Q: How does a nanobody grip a site where oily and aromatic side chains on helices lie beside a strand rich in glutamate? The target is a DUF3828 domain-containing protein from Idiomarinaceae, and both chains are numbered sequentially, without an antibody numbering scheme.

Target: MGHKTSQENQSKMHAALSFYYAIYREGDINKAKSFTTDRLAKLLTHYGSASAIQRYVLNRYFDSVEIEIDPTSFTQYLNRENEQRVTLVFQGTYNGEQVKDRRDIVLVREKEGWLVDQILDPRYRP

Starting nanobody: QVQLVESGGGLVQPGRSLRLSCAASGYPLEFIITAWYRQAPGKQRELVASIAFSGTTKYADSVKGRFTISRDNGKNTVYLQMNSLKPEDTAVYYCNVRTINYWGQGTQVTVSS

Structure prediction before any mutation:
């Protein structure tokens, strides 16, 4: 894989994971917004707390969670040049039980780098 | 496309140390959960340790305090430092990336006098 392509993919993955960890682990909304487009940042500001964002924007609570990028995202989805759909895999706990989840997001390229723009609803995967 | 190569296994005496390496190519390990598993003869494969993007680590109770998992993102390599080895640690050790169901070939660790 080419050096430039590898660096761009790492930038996308870093933005995606840093956004989710800022909400789920750090409770730091301002940090989370730094990884999002203005459109998504306004939505986060509207809800105003990590708990509300988990409920109404992310649609999933965790007591604890670790998150990873599904590596097939970069070969599975046909993406436009400035847009990338990726799948996140969640492994955590809620109310004492193990919980696994998968969610797709869309990142877009802006002048300063790749930013999270949309949180997609869960759906059947081919 | 993703390849995992384990190394560092061998025959050692009880109380000694070994360091296992899992070098990956084709995908950066930083953004996925990488784990070490082991399987002794006649037993099921068991989780030994894992490391996540956050740097959070998990360990089996039987190895806590003796084993340390770590990651070098620049070398795209995950390590398992195994100290104070016991005969009960004898097993084939496997590196795993669960999300893509990839396993390395395994590396044998034998602890005996």
């Amino acid at each position: 894989m080419g050096h430039k392509t590898s660096q761009e993919n790492q930038s996308k993955m870093h933005a995606a994971l840093s956004f989710y960890y800022a909400i789920y682990r750090e409770g730091d909304i301002n940090k989370a917004k730094s990884f999002t487009t203005d459109r998504l940042a306004k939505l986060l500001t509207h809800y105003g707390s990590a708990s509300a964002i988990q409920r109404y924007v992310l649609n999933r609570y965790f007591d604890s969670v670790e998150i990873e990028i599904d590596p097939t995202s970069f070969t599975q989805y046909l993406n436009r040049e400035n847009e990338q759909r990726v799948t996140l895999v969640f492994q955590g706990t809620y109310n004492g039980e193990q919980v696994k989840d998968r969610r797709d997001i869309v990142l877009v390229r802006e002048k300063e780098g790749w930013l999270v723009d949309q949180i997609l609803d869960p759906r059947y995967r081919p | 496309q993703v390849q995992l190569v384990e190394s560092g296994g061998g025959l050692v005496q009880p109380g000694r140390s070994l360091r296992l390496s899992c070098a990956a190519s084709g995908y950066p390990l930083e953004f996925i959960i990488t784990a070490w598993y082991r399987q002794a003869p006649g037993k099921q494969r068991e989780l030994v340790a894992s490391i996540a993007f956050s740097g959070t680590t998990k360990y089996a109770d039987s190895v806590k305090g003796r084993f340390t998992i770590s990651r070098d993102n620049g070398k795209n390599t995950v390590y398992l430092q195994m100290n104070s080895l016991k005969p009960e640690d004898t097993a084939v050790y496997y590196c795993n990336v669960r999300t893509i169901n990839y396993w390395g070939q395994g590396t044998q660790v034998t602890v005996s006098s």

A: It has to cover nonpolar surface while giving partners to the polar groups it buries. The starting binder's CDR1 lies against target M13, L17 and P71, CDR2 meets Y21, R25 and E66, and CDR3 reaches E68 and V89. All structures and binding outcomes here come from calculation, not experiment. Each round is compared with the parent, the best design so far.

Q: The first round is T99I, in CDR3, where threonine touches target E68 and V89. What happens?

A: Predicted binding is improved, and I99 is carried forward. Isoleucine keeps those contacts and adds target D70 and P71. Replacing a hydroxyl with more hydrocarbon probably covers this patch better.

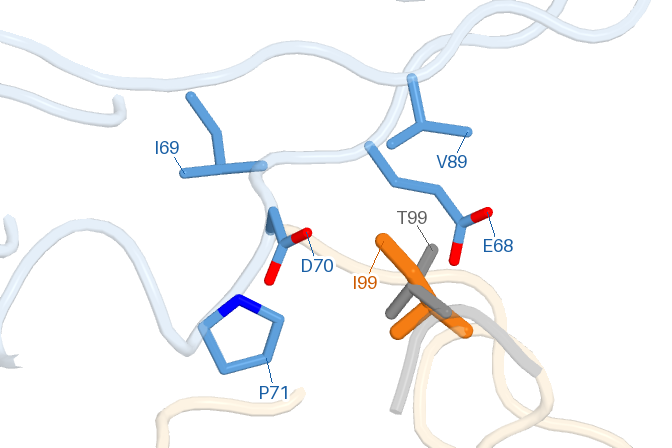
T99I beside target E68, D70, P71 and V89, with the old side chain gray, the new one orange and target residues blue. The close-ups each come from a single predicted structure, whose polar contacts are dashed; only those that persist from model to model count as bonds in the text.

Q: What about F31L? This CDR1 ring contacts target Q10, M13, H14, L17 and I69, and its backbone hydrogen-bonds to that of I69.

A: The variant is expected to be a much weaker binder, so F31 stays. No reliable pose emerges. Leucine is also hydrophobic, but may lack the broad, flat shape needed to span helix and strand.

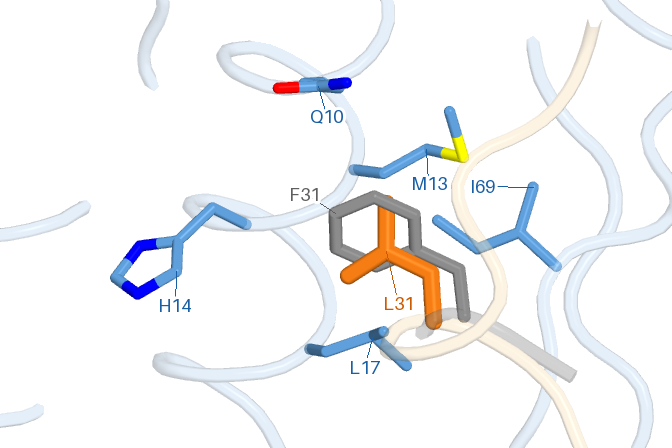
F31L with target Q10, M13, H14, L17 and I69.

Q: And E30D, in CDR1, where glutamate only grazes target H14?

A: It is predicted to be strongly deleterious and is dropped. The binder's placement becomes uncertain. The charge is the same, and so faint a contact does not explain the loss.

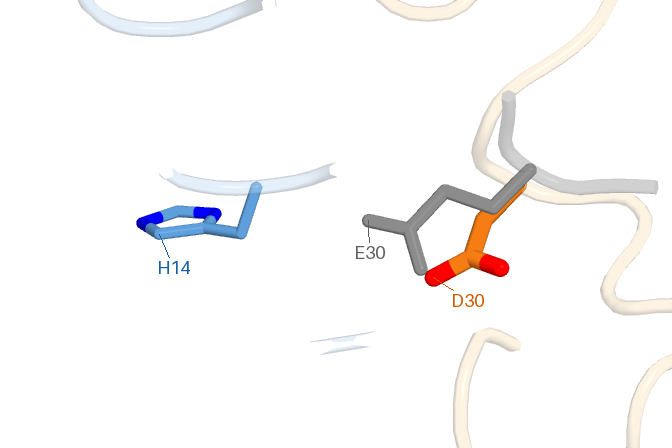
E30D near target H14.

Q: In CDR2, F53 rests against target H14, L17 and Y21. How does F53M fare?

A: It ranks far lower, and the parent stands. There is no dependable model of the complex, but a flexible methionine plausibly covers this helix face less well than a rigid ring.

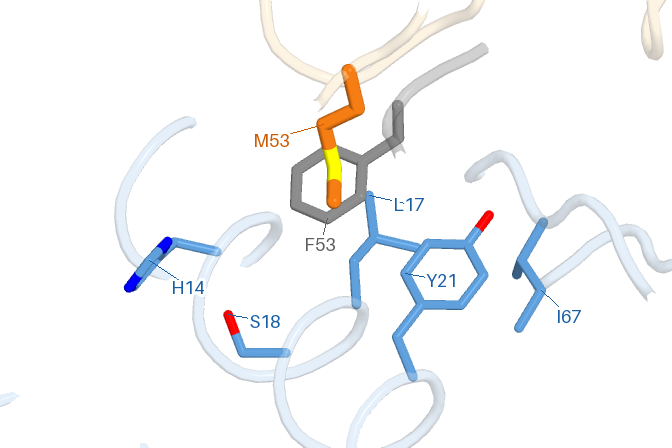
F53M with target H14, L17, S18, Y21 and I67.

Q: Suppose I33K and I100S come together. In CDR1, I33 lies against target E68 and hydrogen-bonds to it through the backbone; in CDR3, I100 touches target P71.

A: Predicted binding is greatly reduced, and neither is kept. K33 forms a salt bridge with target E66 and S100 hydrogen-bonds to E68, but the pose shifts and binder F31 loses its backbone bond to I69. The new polar contacts apparently fail to compensate, though neither substitution can be blamed alone.

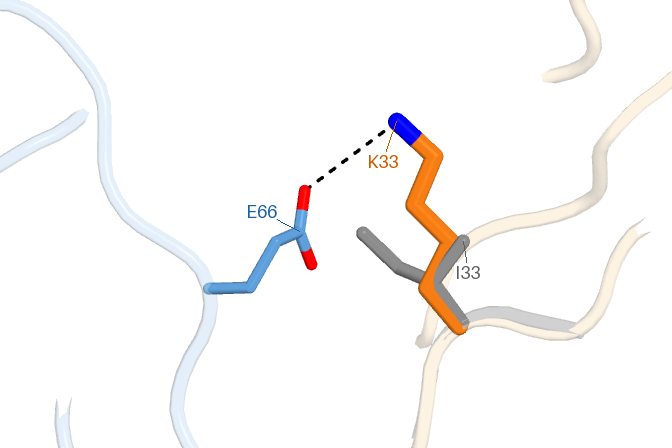
I33K near target E66, with the old binder laid onto the new pose.

Q: What of Y27W with F53M? Y27, in CDR1, contacts target M13 and P71 and hydrogen-bonds to the I69 backbone, while F53 covers target H14, L17 and Y21.

A: The pair scores far below the parent and is discarded. No trustworthy pose results. Since F53M is damaging by itself, this says little about tryptophan at 27.

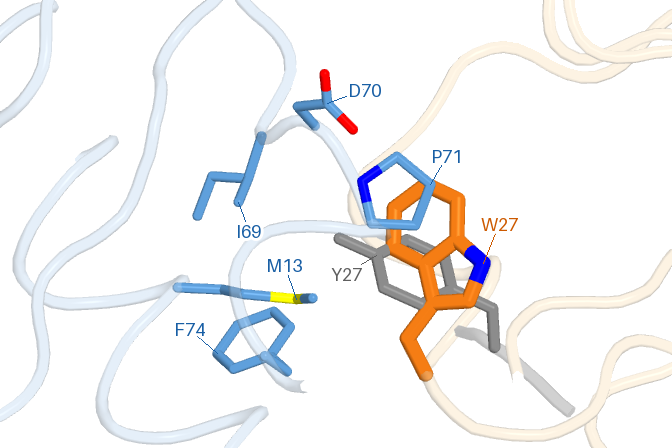
Y27W with target M13, I69, P71 and F74.

Q: Next are A52G and S54D, in CDR2. A52 touches target E66, while S54 lies against target Y21 and hydrogen-bonds to R25 and E66.

A: This variant ranks lower, leaving the parent in place. Neither new residue holds a steady contact. Binder T56 loses its hydrogen bond to target E66, which gains a salt bridge with binder K58. Aspartate may be repelled by E66, but glycine could also loosen the loop.

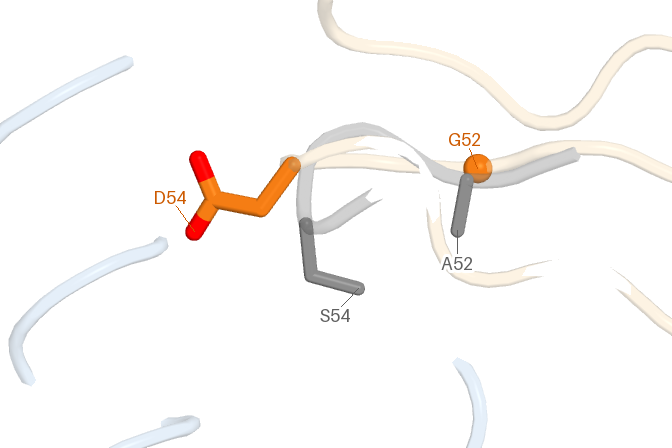
S54D and A52G, with the old binder laid onto the new pose and no target residue close enough to draw.

Q: How about I33T alone, where isoleucine meets target E68 with both side chain and backbone?

A: Predicted binding is sharply reduced, so I33 remains. Threonine keeps the backbone hydrogen bond but loses the packing, and binder R98 loses its bond to target Q91. The larger nonpolar group probably matters because it covers the glutamate's hydrocarbon stem.

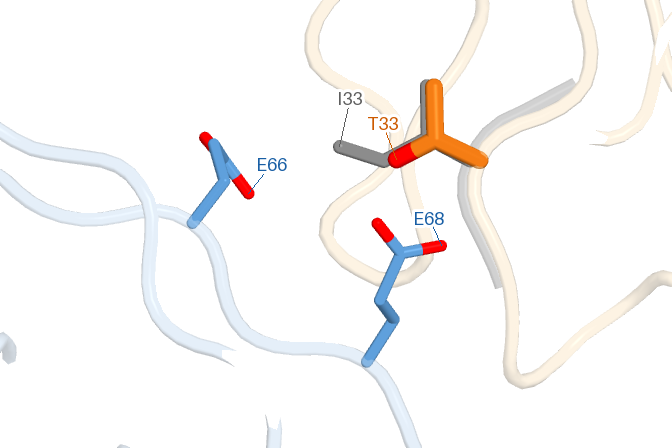
I33T beside target E66 and E68.

Q: What does S54Y do to the serine's place among target Y21, R25 and E66?

A: It is predicted to be highly deleterious and is not retained. Tyrosine still touches Y21, but the hydrogen bonds to R25 and E66 vanish, as does the one from binder T56 to E66. Its hydroxyl likely sits too far out to replace serine's.

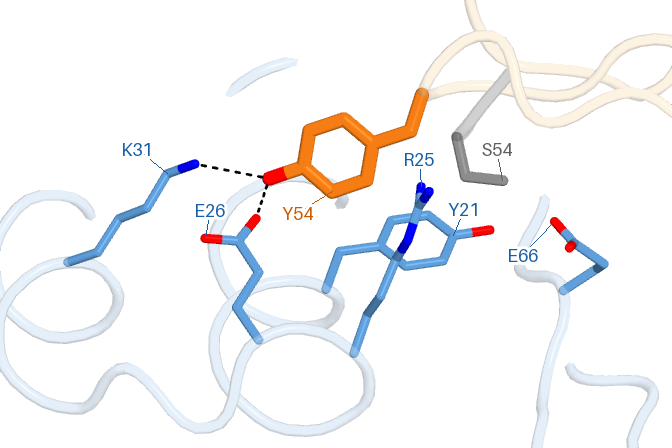
S54Y with target Y21, R25, E26, K31 and E66.

Q: And I32V, at a CDR1 position that only brushes target E68, I69 and P71?

A: Predicted binding is essentially unchanged, and the parent keeps I32. Valine makes the same faint contacts, suggesting that the extra carbon contributes little.

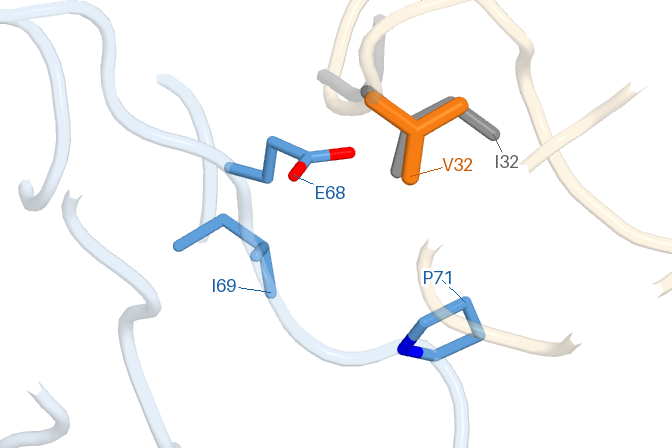
I32V near target E68, I69 and P71.

Q: Now take Y27L with F53W. Y27 touches target M13 and P71 and bonds to the I69 backbone; F53 meets target H14, L17 and Y21.

A: The result is expected to be a stronger binder and becomes the parent. L27 gives up M13 and the hydrogen bond but contacts target P71 and F74, and binder P28 and F31 also reach F74. W53 covers target L17, S18 and Y21. A wider ring on the helix and a closer fit around F74 could each help, so the credit cannot be divided.

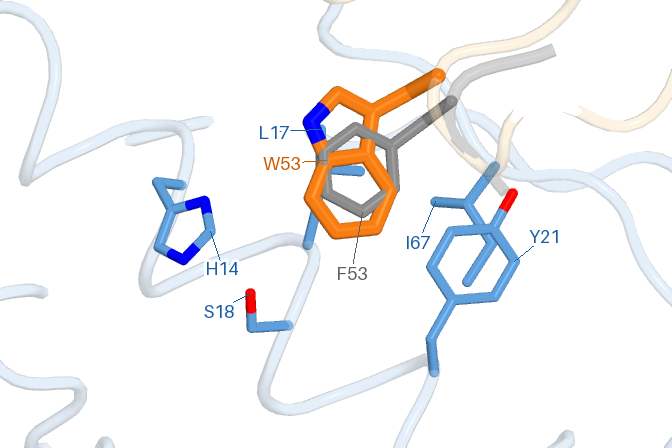
F53W with target H14, L17, S18, Y21 and I67.

Q: In this parent, S54 touches target Y21 and hydrogen-bonds to E66. What comes of S54I?

A: It scores far below the parent and is set aside. Isoleucine contacts target Y21 and R25 but cannot hydrogen-bond through its side chain, and binder T56 again loses its bond to E66. Added nonpolar contact seems a poor exchange for that network.

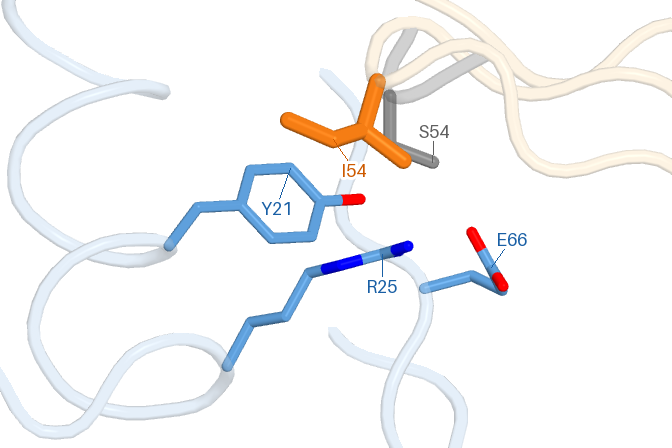
S54I with target Y21, R25 and E66.

Q: Does S54F, replacing the same serine beside target Y21 and E66, behave differently?

A: It too ranks much lower, so serine stays. The complex has no convincing pose. A ring may crowd the site while offering E66 no donor.

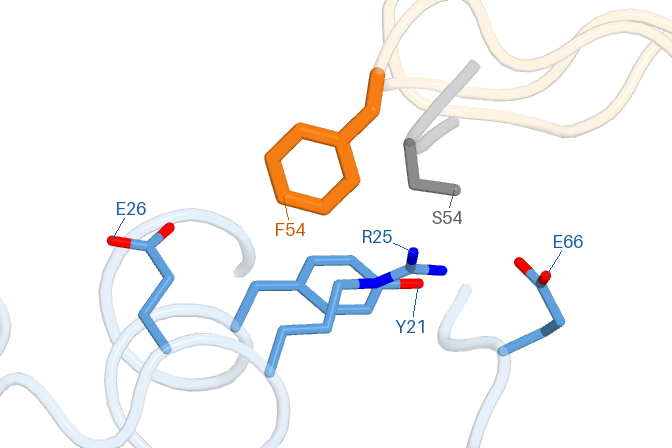
S54F with target Y21, R25, E26 and E66.

Q: Consider F31W with S54G. F31 now contacts target Q10, M13, L17, I69 and F74, and S54 has its contacts with Y21 and E66.

A: Predicted binding is greatly reduced, and both are dropped. W31 retains M13, L17, I69 and the backbone bond, but loses Q10 and F74. G54 makes no stable contact, and binder T56 loses its bonds to target R25 and E66, even as binder K58 and R98 form salt bridges with E66. Either substitution could be responsible.

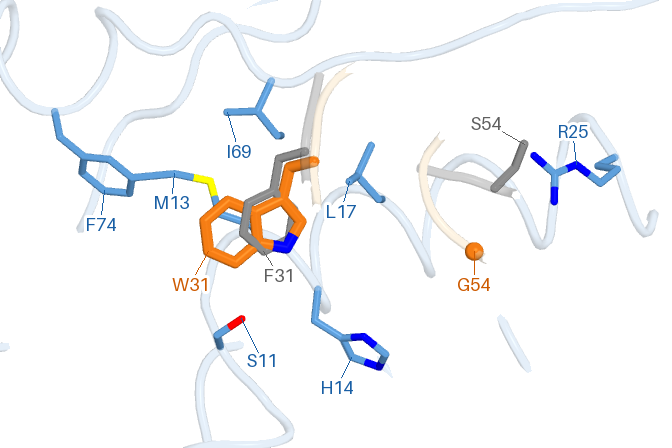
F31W and S54G with target M13, H14, L17, R25, I69 and F74.

Q: What about F31H with A52T? F31 spans the target from Q10 and L17 to I69 and F74, and A52 sits against target E66.

A: Together they are predicted to be strongly deleterious, and the parent is retained. The pose cannot be trusted. Histidine may be too polar for this patch, or threonine too bulky beside E66; the effects are not separated.

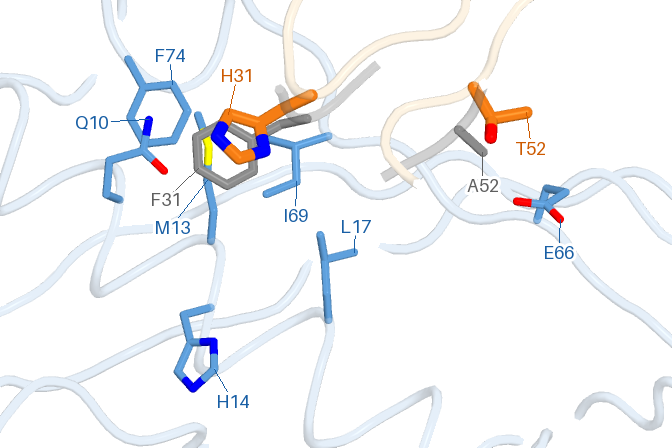
F31H and A52T with target Q10, M13, L17, E66, I69 and F74.

Q: How does I33T fare in the present parent, where I33 still lies against target E68 and bonds to it through the backbone?

A: Again it ranks far lower and is not kept. The backbone bond survives and the packing disappears. The repeat supports the inference that this side chain matters in its own right.

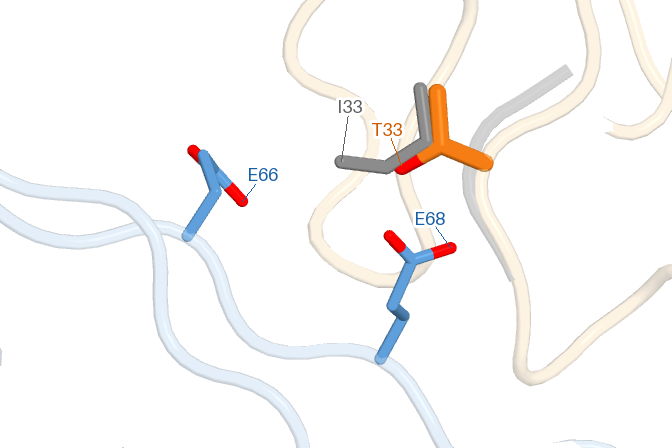
I33T in the newer parent, beside target E66 and E68.

Q: And F31I with I32R? F31 contacts target Q10, M13, L17, I69 and F74, and I32 now touches F74 too.

A: The variant is expected to be a far weaker binder, so neither is adopted. No credible placement is found. Losing the ring may be enough, as F31L suggests, but a charge beside F74 could contribute.

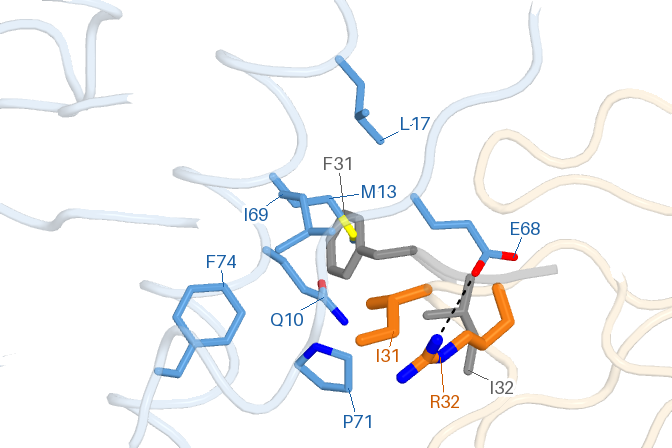
F31I and I32R with target M13, L17, E68, I69, P71 and F74.

Q: What happens with E30D and S54T? E30 now hydrogen-bonds to target Q10, while S54 touches target Y21 and bonds to E66.

A: The pair scores far below the parent, which is kept. The binding pose is unresolved. Aspartate may fall short of Q10, and because E30D is damaging alone in the earlier parent, threonine at 54 cannot be judged separately.

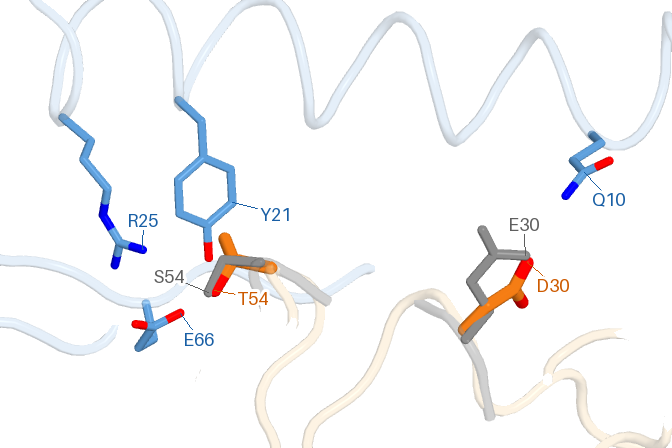
S54T and E30D with target Q10, Y21, R25 and E66, the variant laid onto the earlier design's pose.

Q: Which design is best overall?

A: The one carrying T99I, Y27L and F53W. Its predicted binding is much improved over the start, though the modelled interface is only moderately confident.

Final nanobody: QVQLVESGGGLVQPGRSLRLSCAASGLPLEFIITAWYRQAPGKQRELVASIAWSGTTKYADSVKGRFTISRDNGKNTVYLQMNSLKPEDTAVYYCNVRIINYWGQGTQVTVSS

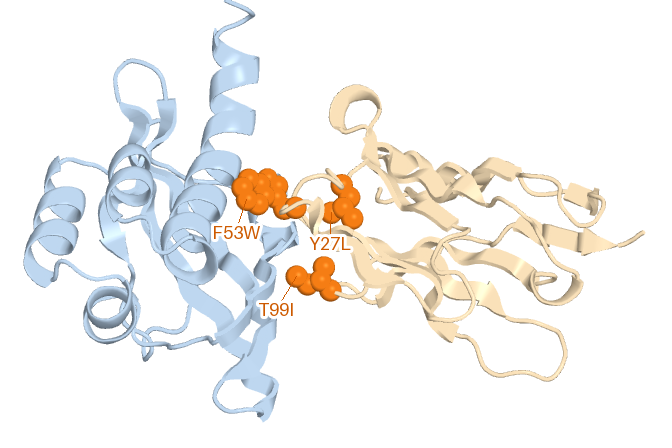
The final complex, with the target pale blue, the binder pale orange and side chains that differ from the start as orange spheres.

Q: What does this target want from a binder?

A: The predictions favor aromatic rings against its helices: phenylalanine at binder 31, covering target M13, L17 and F74 while its backbone pairs with I69, and a ring at 53 against L17 and Y21. Tryptophan there does well together with leucine at 27, beside target P71 and F74. Around target E68 they favor isoleucine at binder 33 and 99, the latter also reaching P71 and V89, with binder R98 supplying a salt bridge.

Near target R25 and E66, the preference is for small hydroxyl-bearing residues, binder S54 and T56. Glutamate is favored over aspartate at binder 30 for unclear reasons, while 32 tolerates valine in the parent where it is tried. The predictions argue against bulk at 54, trading the rings at 31 or 53 for nonaromatic side chains, threonine at 33, and salt bridges to target E66 gained at the cost of existing packing and hydrogen bonds.